Interviewer: The target is the lysozyme inhibitor LprI-like N-terminal domain-containing protein.

Target sequence: MKKLMLALLVLFYGVAHAECKTGNVYSDIECFEKQLKTDKAKMNKIYNKLASNLDSEGKASLENSQKAWLDYRTKQCSGLMGYYGSQAMGAGSHLIILSCEADKTKERLNELKSLDL

Starting nanobody binder, numbered sequentially: QVQLVETGGGLVQPGGSLRLSCTASGFDFRDSTMNWVRQAPGKGLEWLSSILGDGSYTTYADSVKGRFTISRDNAKNTLYLQMNSLQPDDTAVYFCARGEYGSGDDDFDYWGQGTQVTVSS

Predicted structure:
């Protein structure tokens, strides 16, 4: 059970990242930019759907949650991951930041979708 | 193709008012959170206000709360910003932007070209 669960996680993880991690920096940047644009559009749609079913107090809570998440993503990706990328000496900094943003945005999109009852 | 086009900028005296418009096309406007953002000369982007797709909830940055009013007309696919009590510090290029709600997050997926507002005596 434990070894099978780990093997499935590794396979799923590898498949999830393979599409934008081709080894060509410029192709990978373009892939992540497209993913990010697509997921931001989906996030706006689900956010508005969730909000439409909430009263004013619920709308304010959703707003505060989203603001906190956006602030976190900026500090984690542009801040912390950007710092590590700059210490690795080079062009990889942009790709590292962009990959972080794309991953965090997909995670948040799924989190918001889980609230759609 | 998504397009956002701002109009209504211009020169105004301190204490004056302006109304900005943003006409949207190429997407379902009523399903989208819309925002106003500005950029003063030599400065970064400043988020000003957001409105939900159905218009039922609005938010404002502290710097403009009480002076600016965001609104939308979904039948006309148009976003508005009514700006009152304008001061020289309000001089900037004003953009409408589509994206999820965020106070100070300027990572929106579509932007207009902007309209210049100049407040000067």
């Amino acid at each position: 059970m434990k070894k099978l669960m780990l093997a499935l996680l590794v396979l799923f993880y590898g498949v999830a990242h393979a599409e934008c991690k081709t080894g060509n920096v410029y192709s990978d940047i373009e892939c992540f930019e497209k993913q990010l644009k697509t997921d931001k559009a989906k996030m706006n749609k689900i956010y508005n759907k969730l909000a439409s079913n909430l009263d004013s107090e619920g709308k304010a809570s959703l707003e505060n949650s989203q603001k906190a998440w956006l602030d976190y993503r900026t500090k984690q990706c542009s801040g912390l991951m950007g710092y590590y990328g700059s210490q690795a000496m080079g062009a990889g900094s942009h790709l590292i930041i962009l990959s972080c943003e794309a991953d965090k945005t997909k995670e948040r999109l799924n989190e918001l979708k889980s609230l759609d009852l | 193709q998504v397009q956002l086009v701002e109009t209504g900028g211009g020169l105004v005296q301190p204490g004056g008012s302006l109304r900005l418009s943003c006409t949207a096309s190429g997407f379902d406007f009523r399903d989208s959170t819309m925002n106003w953002v500005r950029q003063a000369p030599g400065k970064g982007l400043e988020w000003l206000s957001s409105i939900l797709g159905d218009g039922s909830y609005t938010t404002y940055a502290d710097s403009v709360k009480g002076r600016f009013t965001i609104s939308r007309d979904n039948a006309k696919n148009t976003l508005y910003l009514q700006m009152n009590s304008l001061q020289p510090d309000d001089t900037a290029v004003y953009f409408c932007a589509r994206g999820e709600y965020g106070s100070g997050d300027d990572d929106f997926d579509y932007w207009g070209q902007g309209t210049q507002v100049t407040v000067s005596s």

Designer: All structures and binding outcomes here are computed predictions, not measurements.

Interviewer: The first round mutates the binder with T33N and D109V. T33, in CDR1, hydrogen-bonds to target N48 and has a backbone hydrogen bond with target N44. D109, in CDR3, grazes target K37, K40 and A41. Does this variant lose affinity?

Designer: Yes, predicted affinity falls sharply, so the start remains the parent sequence. No reliable binding pose emerges to show why.

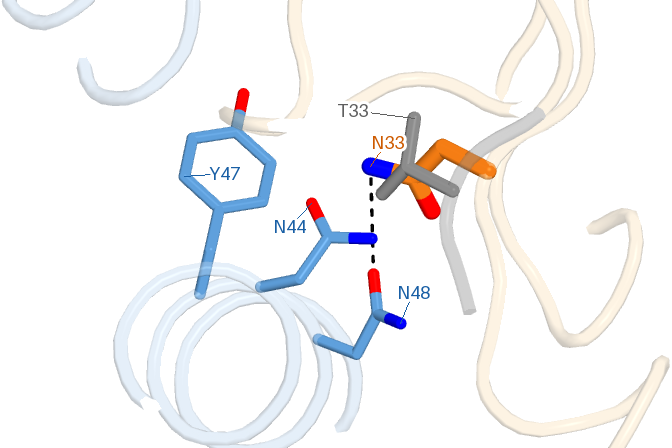
T33N near target N44, Y47 and N48, with the old side chain gray, the new one orange and target residues blue. These views use one predicted model apiece and draw its polar contacts as dashes; the text counts only contacts that most of the models share.

Interviewer: Y57, in CDR2, lies against target K59, A60 and E63, hydrogen-bonding to E63. If we swap in Y57F, plus T33I beside target N44 and N48, does the binder hold on differently?

Designer: Yes, it is predicted to lose hold, and its placement is uncertain. Both mutations remove a hydroxyl, so lost hydrogen bonds may contribute.

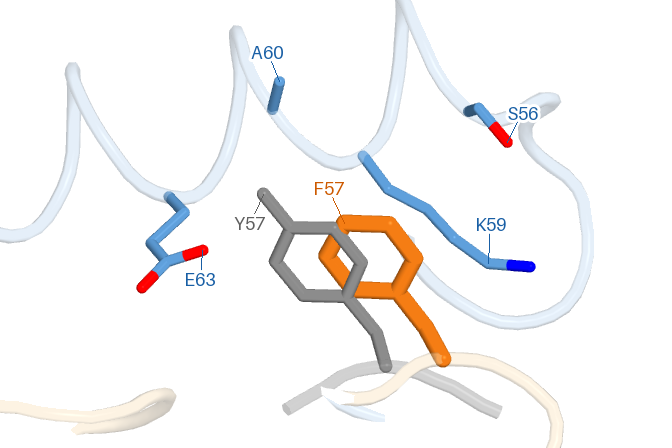
Y57F beside target S56, K59, A60 and E63.

Interviewer: Like T33, binder G53 bonds to target N48, here through a backbone hydrogen bond. E100, in CDR3, rests on target M43 and Q66. What happens with T33S, G53T and E100L?

Designer: Modelled binding gets much weaker, with no dependable pose. Position 53 may lack room for threonine, but that mutation isn't isolated.

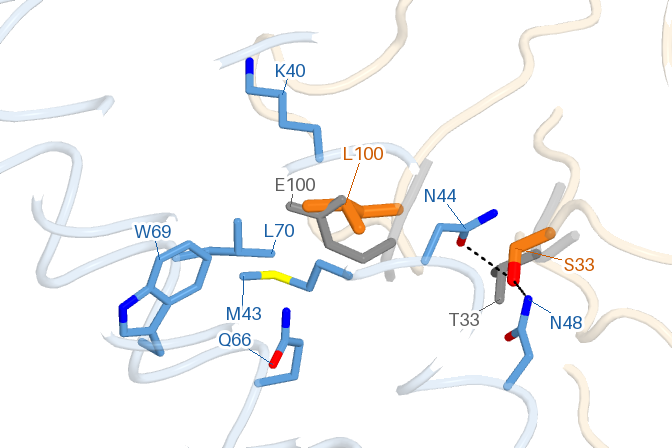
E100L and T33S with target M43, N44, N48 and Q66.

Interviewer: Y110, in CDR3, skims target K37. If Y110W and T33S, at the target N44 and N48 contact, were the only differences, would binding remain the same?

Designer: No, predicted binding increases greatly, and this becomes the parent sequence. S33 keeps both hydrogen bonds, and W110 rests against target K37. Binder E100 gains target N44, while Y101 trades target Y47 for L70. The larger ring may cover lysine's hydrocarbon stem better, though either mutation could be responsible.

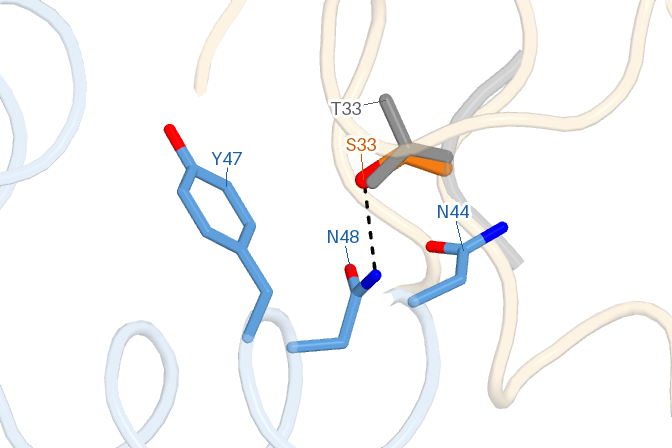
T33S beside target N44, Y47 and N48.

Interviewer: Binder D31 brushes target N44, K45 and N48, and D107 forms a salt bridge with target R73. Does the D31Y, D107L variant lose affinity?

Designer: Yes, a large loss is predicted, with no trustworthy pose. Leucine cannot pair with arginine's charge, which may be part of the cost.

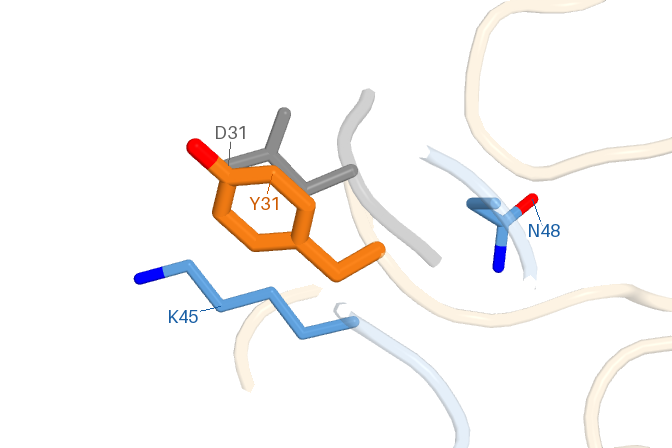
D31Y near target K45 and N48.

Interviewer: If we swap in Y57S and D107W, changing the ring against target K59, A60 and E63 and the partner of target R73, does the hold change?

Designer: Yes, the modelled hold is far weaker. The pose is unresolved, but serine offers little packing surface, and tryptophan cannot make a salt bridge.

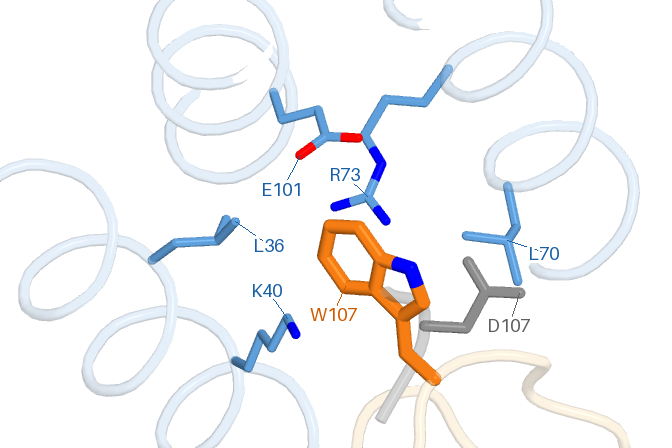
D107W among target K40, L70, R73 and E101.

Interviewer: Binder D54 just reaches target S52, while Y101 leans on target K67 and L70. What happens with D54N and Y101S?

Designer: Expected binding gets much weaker, and no clear pose forms. Removing the ring's packing without a replacement contact may be the reason.

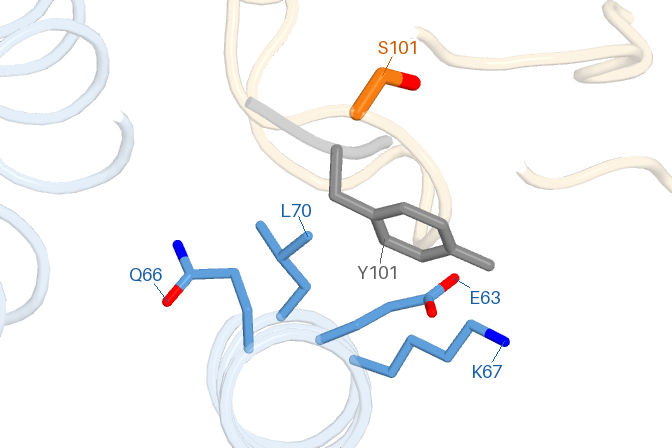
Y101S, overlaid on the parent's pose, with target E63, Q66, K67 and L70.

Interviewer: Binder S56 grazes target K59, next to Y57's contacts with target K59, A60 and E63. With only S56N and Y57D, would binding remain the same?

Designer: No, it is predicted to decrease steeply. The geometry is uncertain, but aspartate removes the ring and could repel target E63.

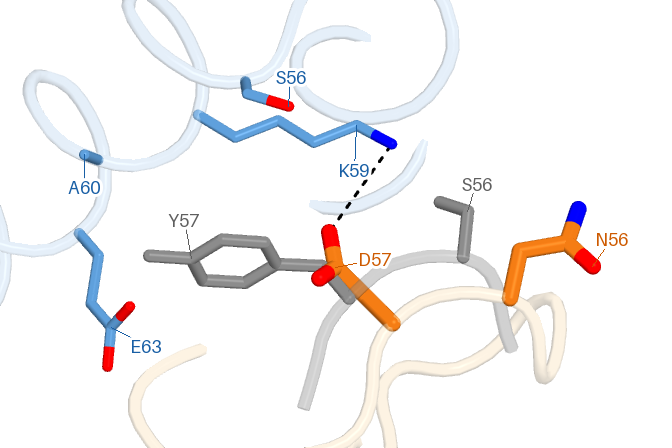
Y57D and S56N facing the target's S56, K59, A60 and E63.

Interviewer: Binder Y101 contacts target K67 and L70, and W110 contacts target K37. Does the Y101L, W110Y variant lose affinity?

Designer: Yes, computed affinity drops. L101 sits against target Y47 and E63 instead, while Y110 still meets target K37. The shifted packing or the smaller ring might be responsible.

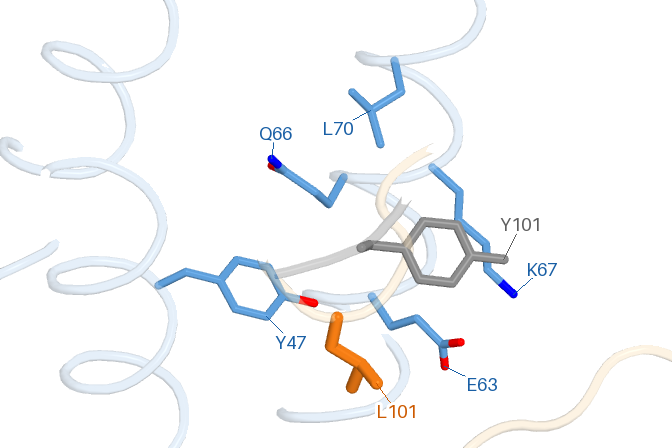
Y101L among target Y47, E63, K67 and L70.

Interviewer: Binder S33 bonds to target N44 and N48. E100 nestles among target M43, N44, Y47 and Q66, hydrogen-bonding to Q66. If we swap in S33L and E100L, does the binder hold on differently?

Designer: Yes, it is predicted to hold on better, and both mutations carry forward. L33 keeps the backbone bond and meets target Y47, while L100 keeps glutamate's neighbours without its hydrogen bond. Binder Y101 leaves target L70 to pack and hydrogen-bond with Y47, and D31 gains a backbone bond with target N48. Nonpolar side chains plausibly suit this methionine and tyrosine patch.

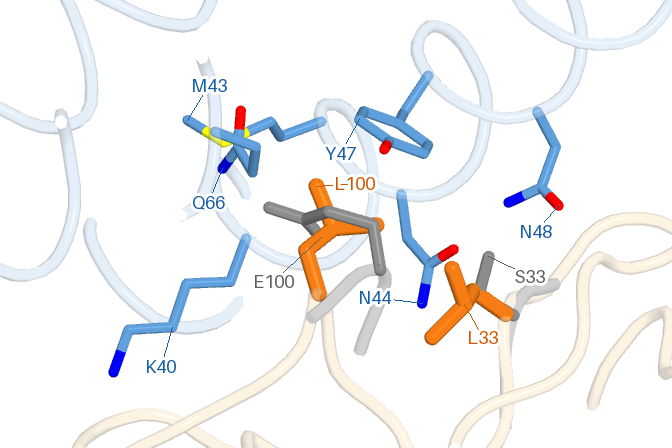
E100L and S33L with target M43, N44, Y47, N48 and Q66.

Interviewer: What happens with D31Y, L33K and L100E, which replace that partner of target N48 and both leucines against target Y47?

Designer: Predicted binding gets far weaker, without a credible pose. Burying charges against that patch could be costly, although earlier parents tolerate E100.

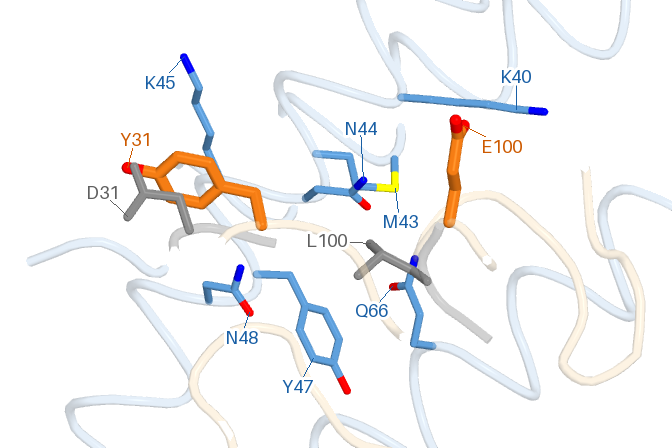
L100E and D31Y with target M43, K45, Y47 and N48.

Interviewer: Binder Y101 now touches target Y47, E63, Q66 and K67, while W110 only skims target K37. With just Y101A and W110Y, would binding remain the same?

Designer: No, it is expected to decrease. A101 merely brushes target K67 and L70, and binder Y57 loses packing against target E63. Y110 contacts target K37 and D107 gains a salt bridge with target K40, apparently without making up the difference.

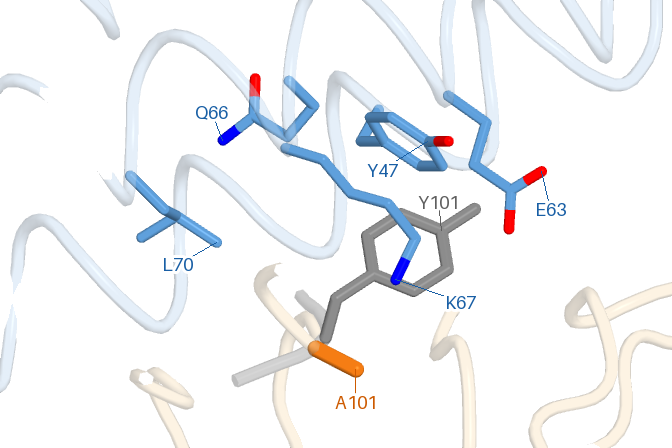
Y101A among target Y47, E63, Q66, K67 and L70.

Interviewer: Binder L100 occupies the target M43 and Y47 patch. D106 has a backbone bond with target K40 and lies near the like-charged target E101. D109 also rests on that lysine. Does the L100Y, D106Y, D109Q variant lose affinity?

Designer: Yes, predicted affinity plunges, despite new hydrogen bonds from Y100 to the target backbone at M43 and N44, and from Q109 at K37. Y106 only grazes target L70, and binder Y101 loses target Y47 and Q66. Bulkier Y100 may displace its neighbour.

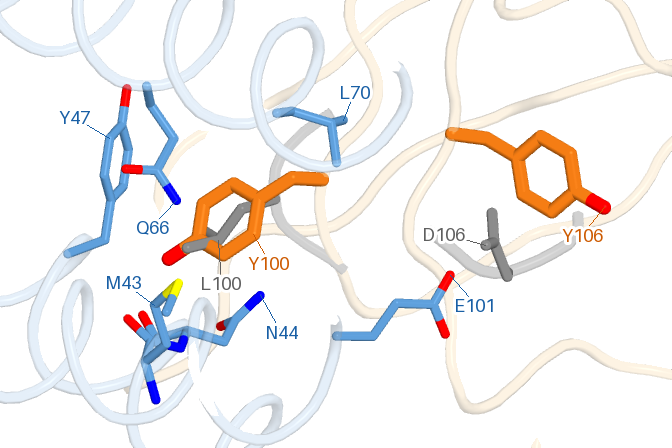
L100Y and D106Y with target M43, N44, Y47, L70 and E101.

Interviewer: In this parent, D54 skims target S52 and Y101 packs and bonds with target Y47. If we swap in D54N and Y101S here, does the hold change?

Designer: Yes, the computed hold weakens greatly. N54 keeps the marginal contact, while S101 scarcely reaches target K67 and L70. That suggests the missing ring matters more.

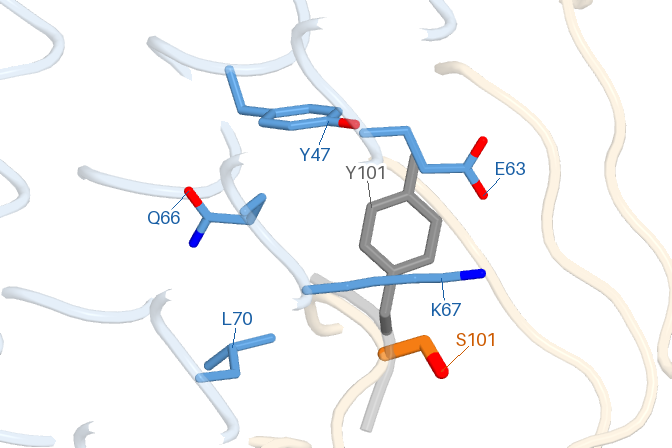
Y101S beside target Y47, E63, Q66, K67 and L70.

Interviewer: Binder Y57 still lies along target K59, A60 and E63, and D109 against target K40. What happens with Y57R and D109Q?

Designer: Modelled binding gets much weaker, and neither new residue keeps a consistent target contact. Arginine could in principle pair with target E63, but charge may be no substitute for the ring's fit.

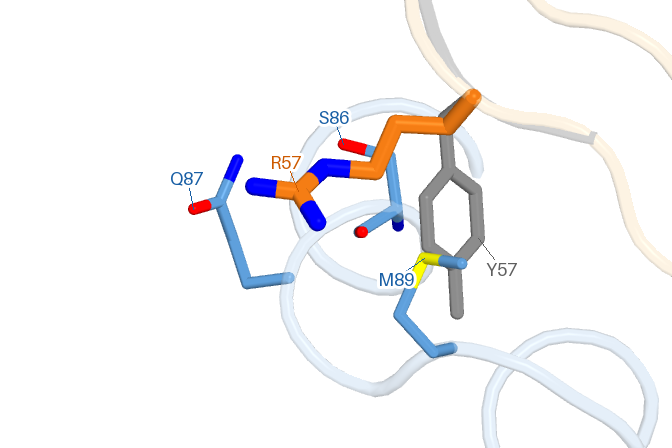
Y57R, with the parent overlaid on the new pose, near target S86, Q87 and M89.

Interviewer: Binder D31 has its backbone bond with target N48, T59 touches and hydrogen-bonds to target E63, and L100 covers target M43 and Y47. With only D31L, T59I and L100Q, would binding remain the same?

Designer: No, a large decrease is predicted, with no settled pose. Losing threonine's hydroxyl or leucine's nonpolar packing could contribute.

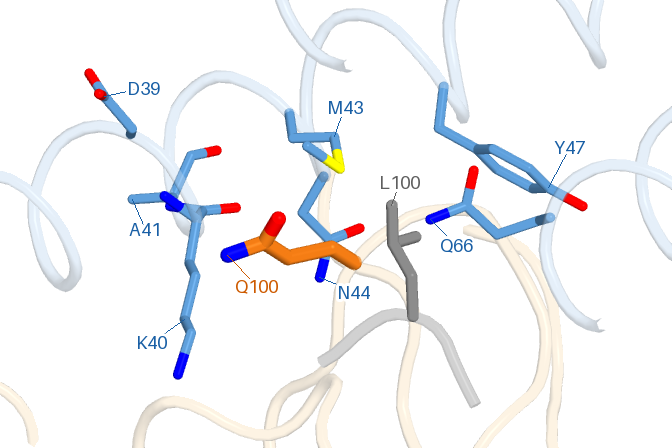
L100Q, overlaid on the parent's pose, with target M43, N44, Y47 and Q66.

Interviewer: Binder L33 contacts target N44 and Y47, Y101 meets target Y47, E63, Q66 and K67, and G102 grazes target L70. Does the L33T, Y101A, G102T variant lose affinity?

Designer: No, it gains predicted affinity and becomes the parent sequence. T33 keeps the bond with target N44 and restores the one to N48. A101 hardly reaches target L70, but T102 settles against target K67, and binder D105 and D107 gain packing on target L70 and K40. These gains may offset the missing ring, along with the binder's lost T59 packing and backbone bonds at D31 and D106.

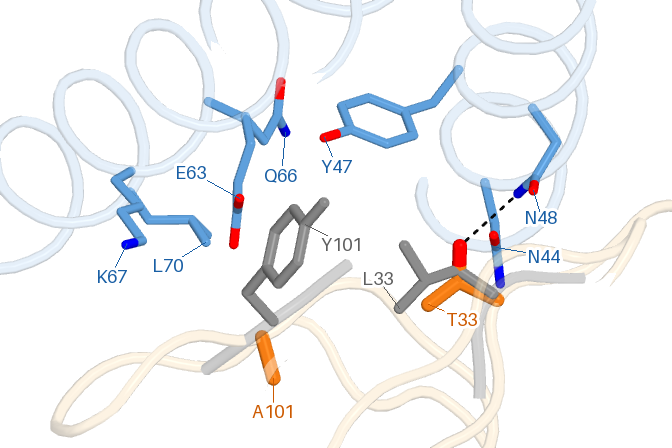
Y101A and L33T with target N44, Y47, N48, K67 and L70.

Interviewer: Which design is best overall?

Designer: That one, with a confidently modelled interface and far better predicted binding than the start. It carries E100L, Y101A, G102T and Y110W: QVQLVETGGGLVQPGGSLRLSCTASGFDFRDSTMNWVRQAPGKGLEWLSSILGDGSYTTYADSVKGRFTISRDNAKNTLYLQMNSLQPDDTAVYFCARGLATSGDDDFDWWGQGTQVTVSS

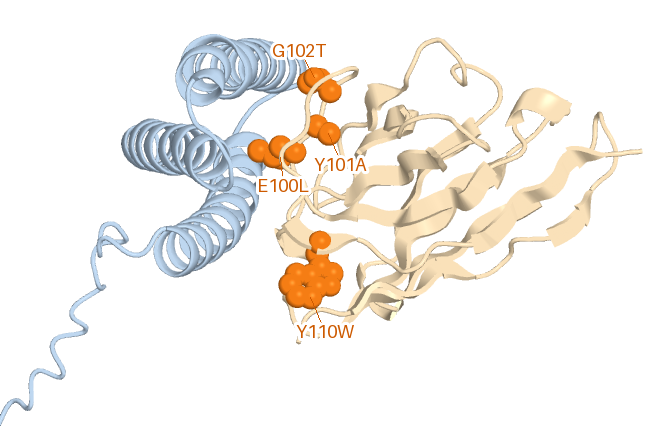
The final complex, with the target pale blue, the binder pale orange and side chains differing from the start as orange spheres.

Interviewer: What does this target want from a binder?

Designer: The predictions favor leucine at binder position 100, against target M43, N44, Y47 and Q66, and tyrosine at 57, against target K59 and E63. They keep aspartate at 107 for salt bridges with target K40 and R73, and tryptophan at 110 on target K37. Position 33 accepts threonine, serine or leucine, each preserving the backbone bond with target N44. Nearby, binder L52 rests on target Y47, A51 and K59, and G53 bonds with target N48.

They disfavor variants that replace Y57 or D107, put tyrosine at 100, or shrink Y101 without new packing nearby, such as T102 provides. Because the mutations come in groups, each single-position preference remains an inference.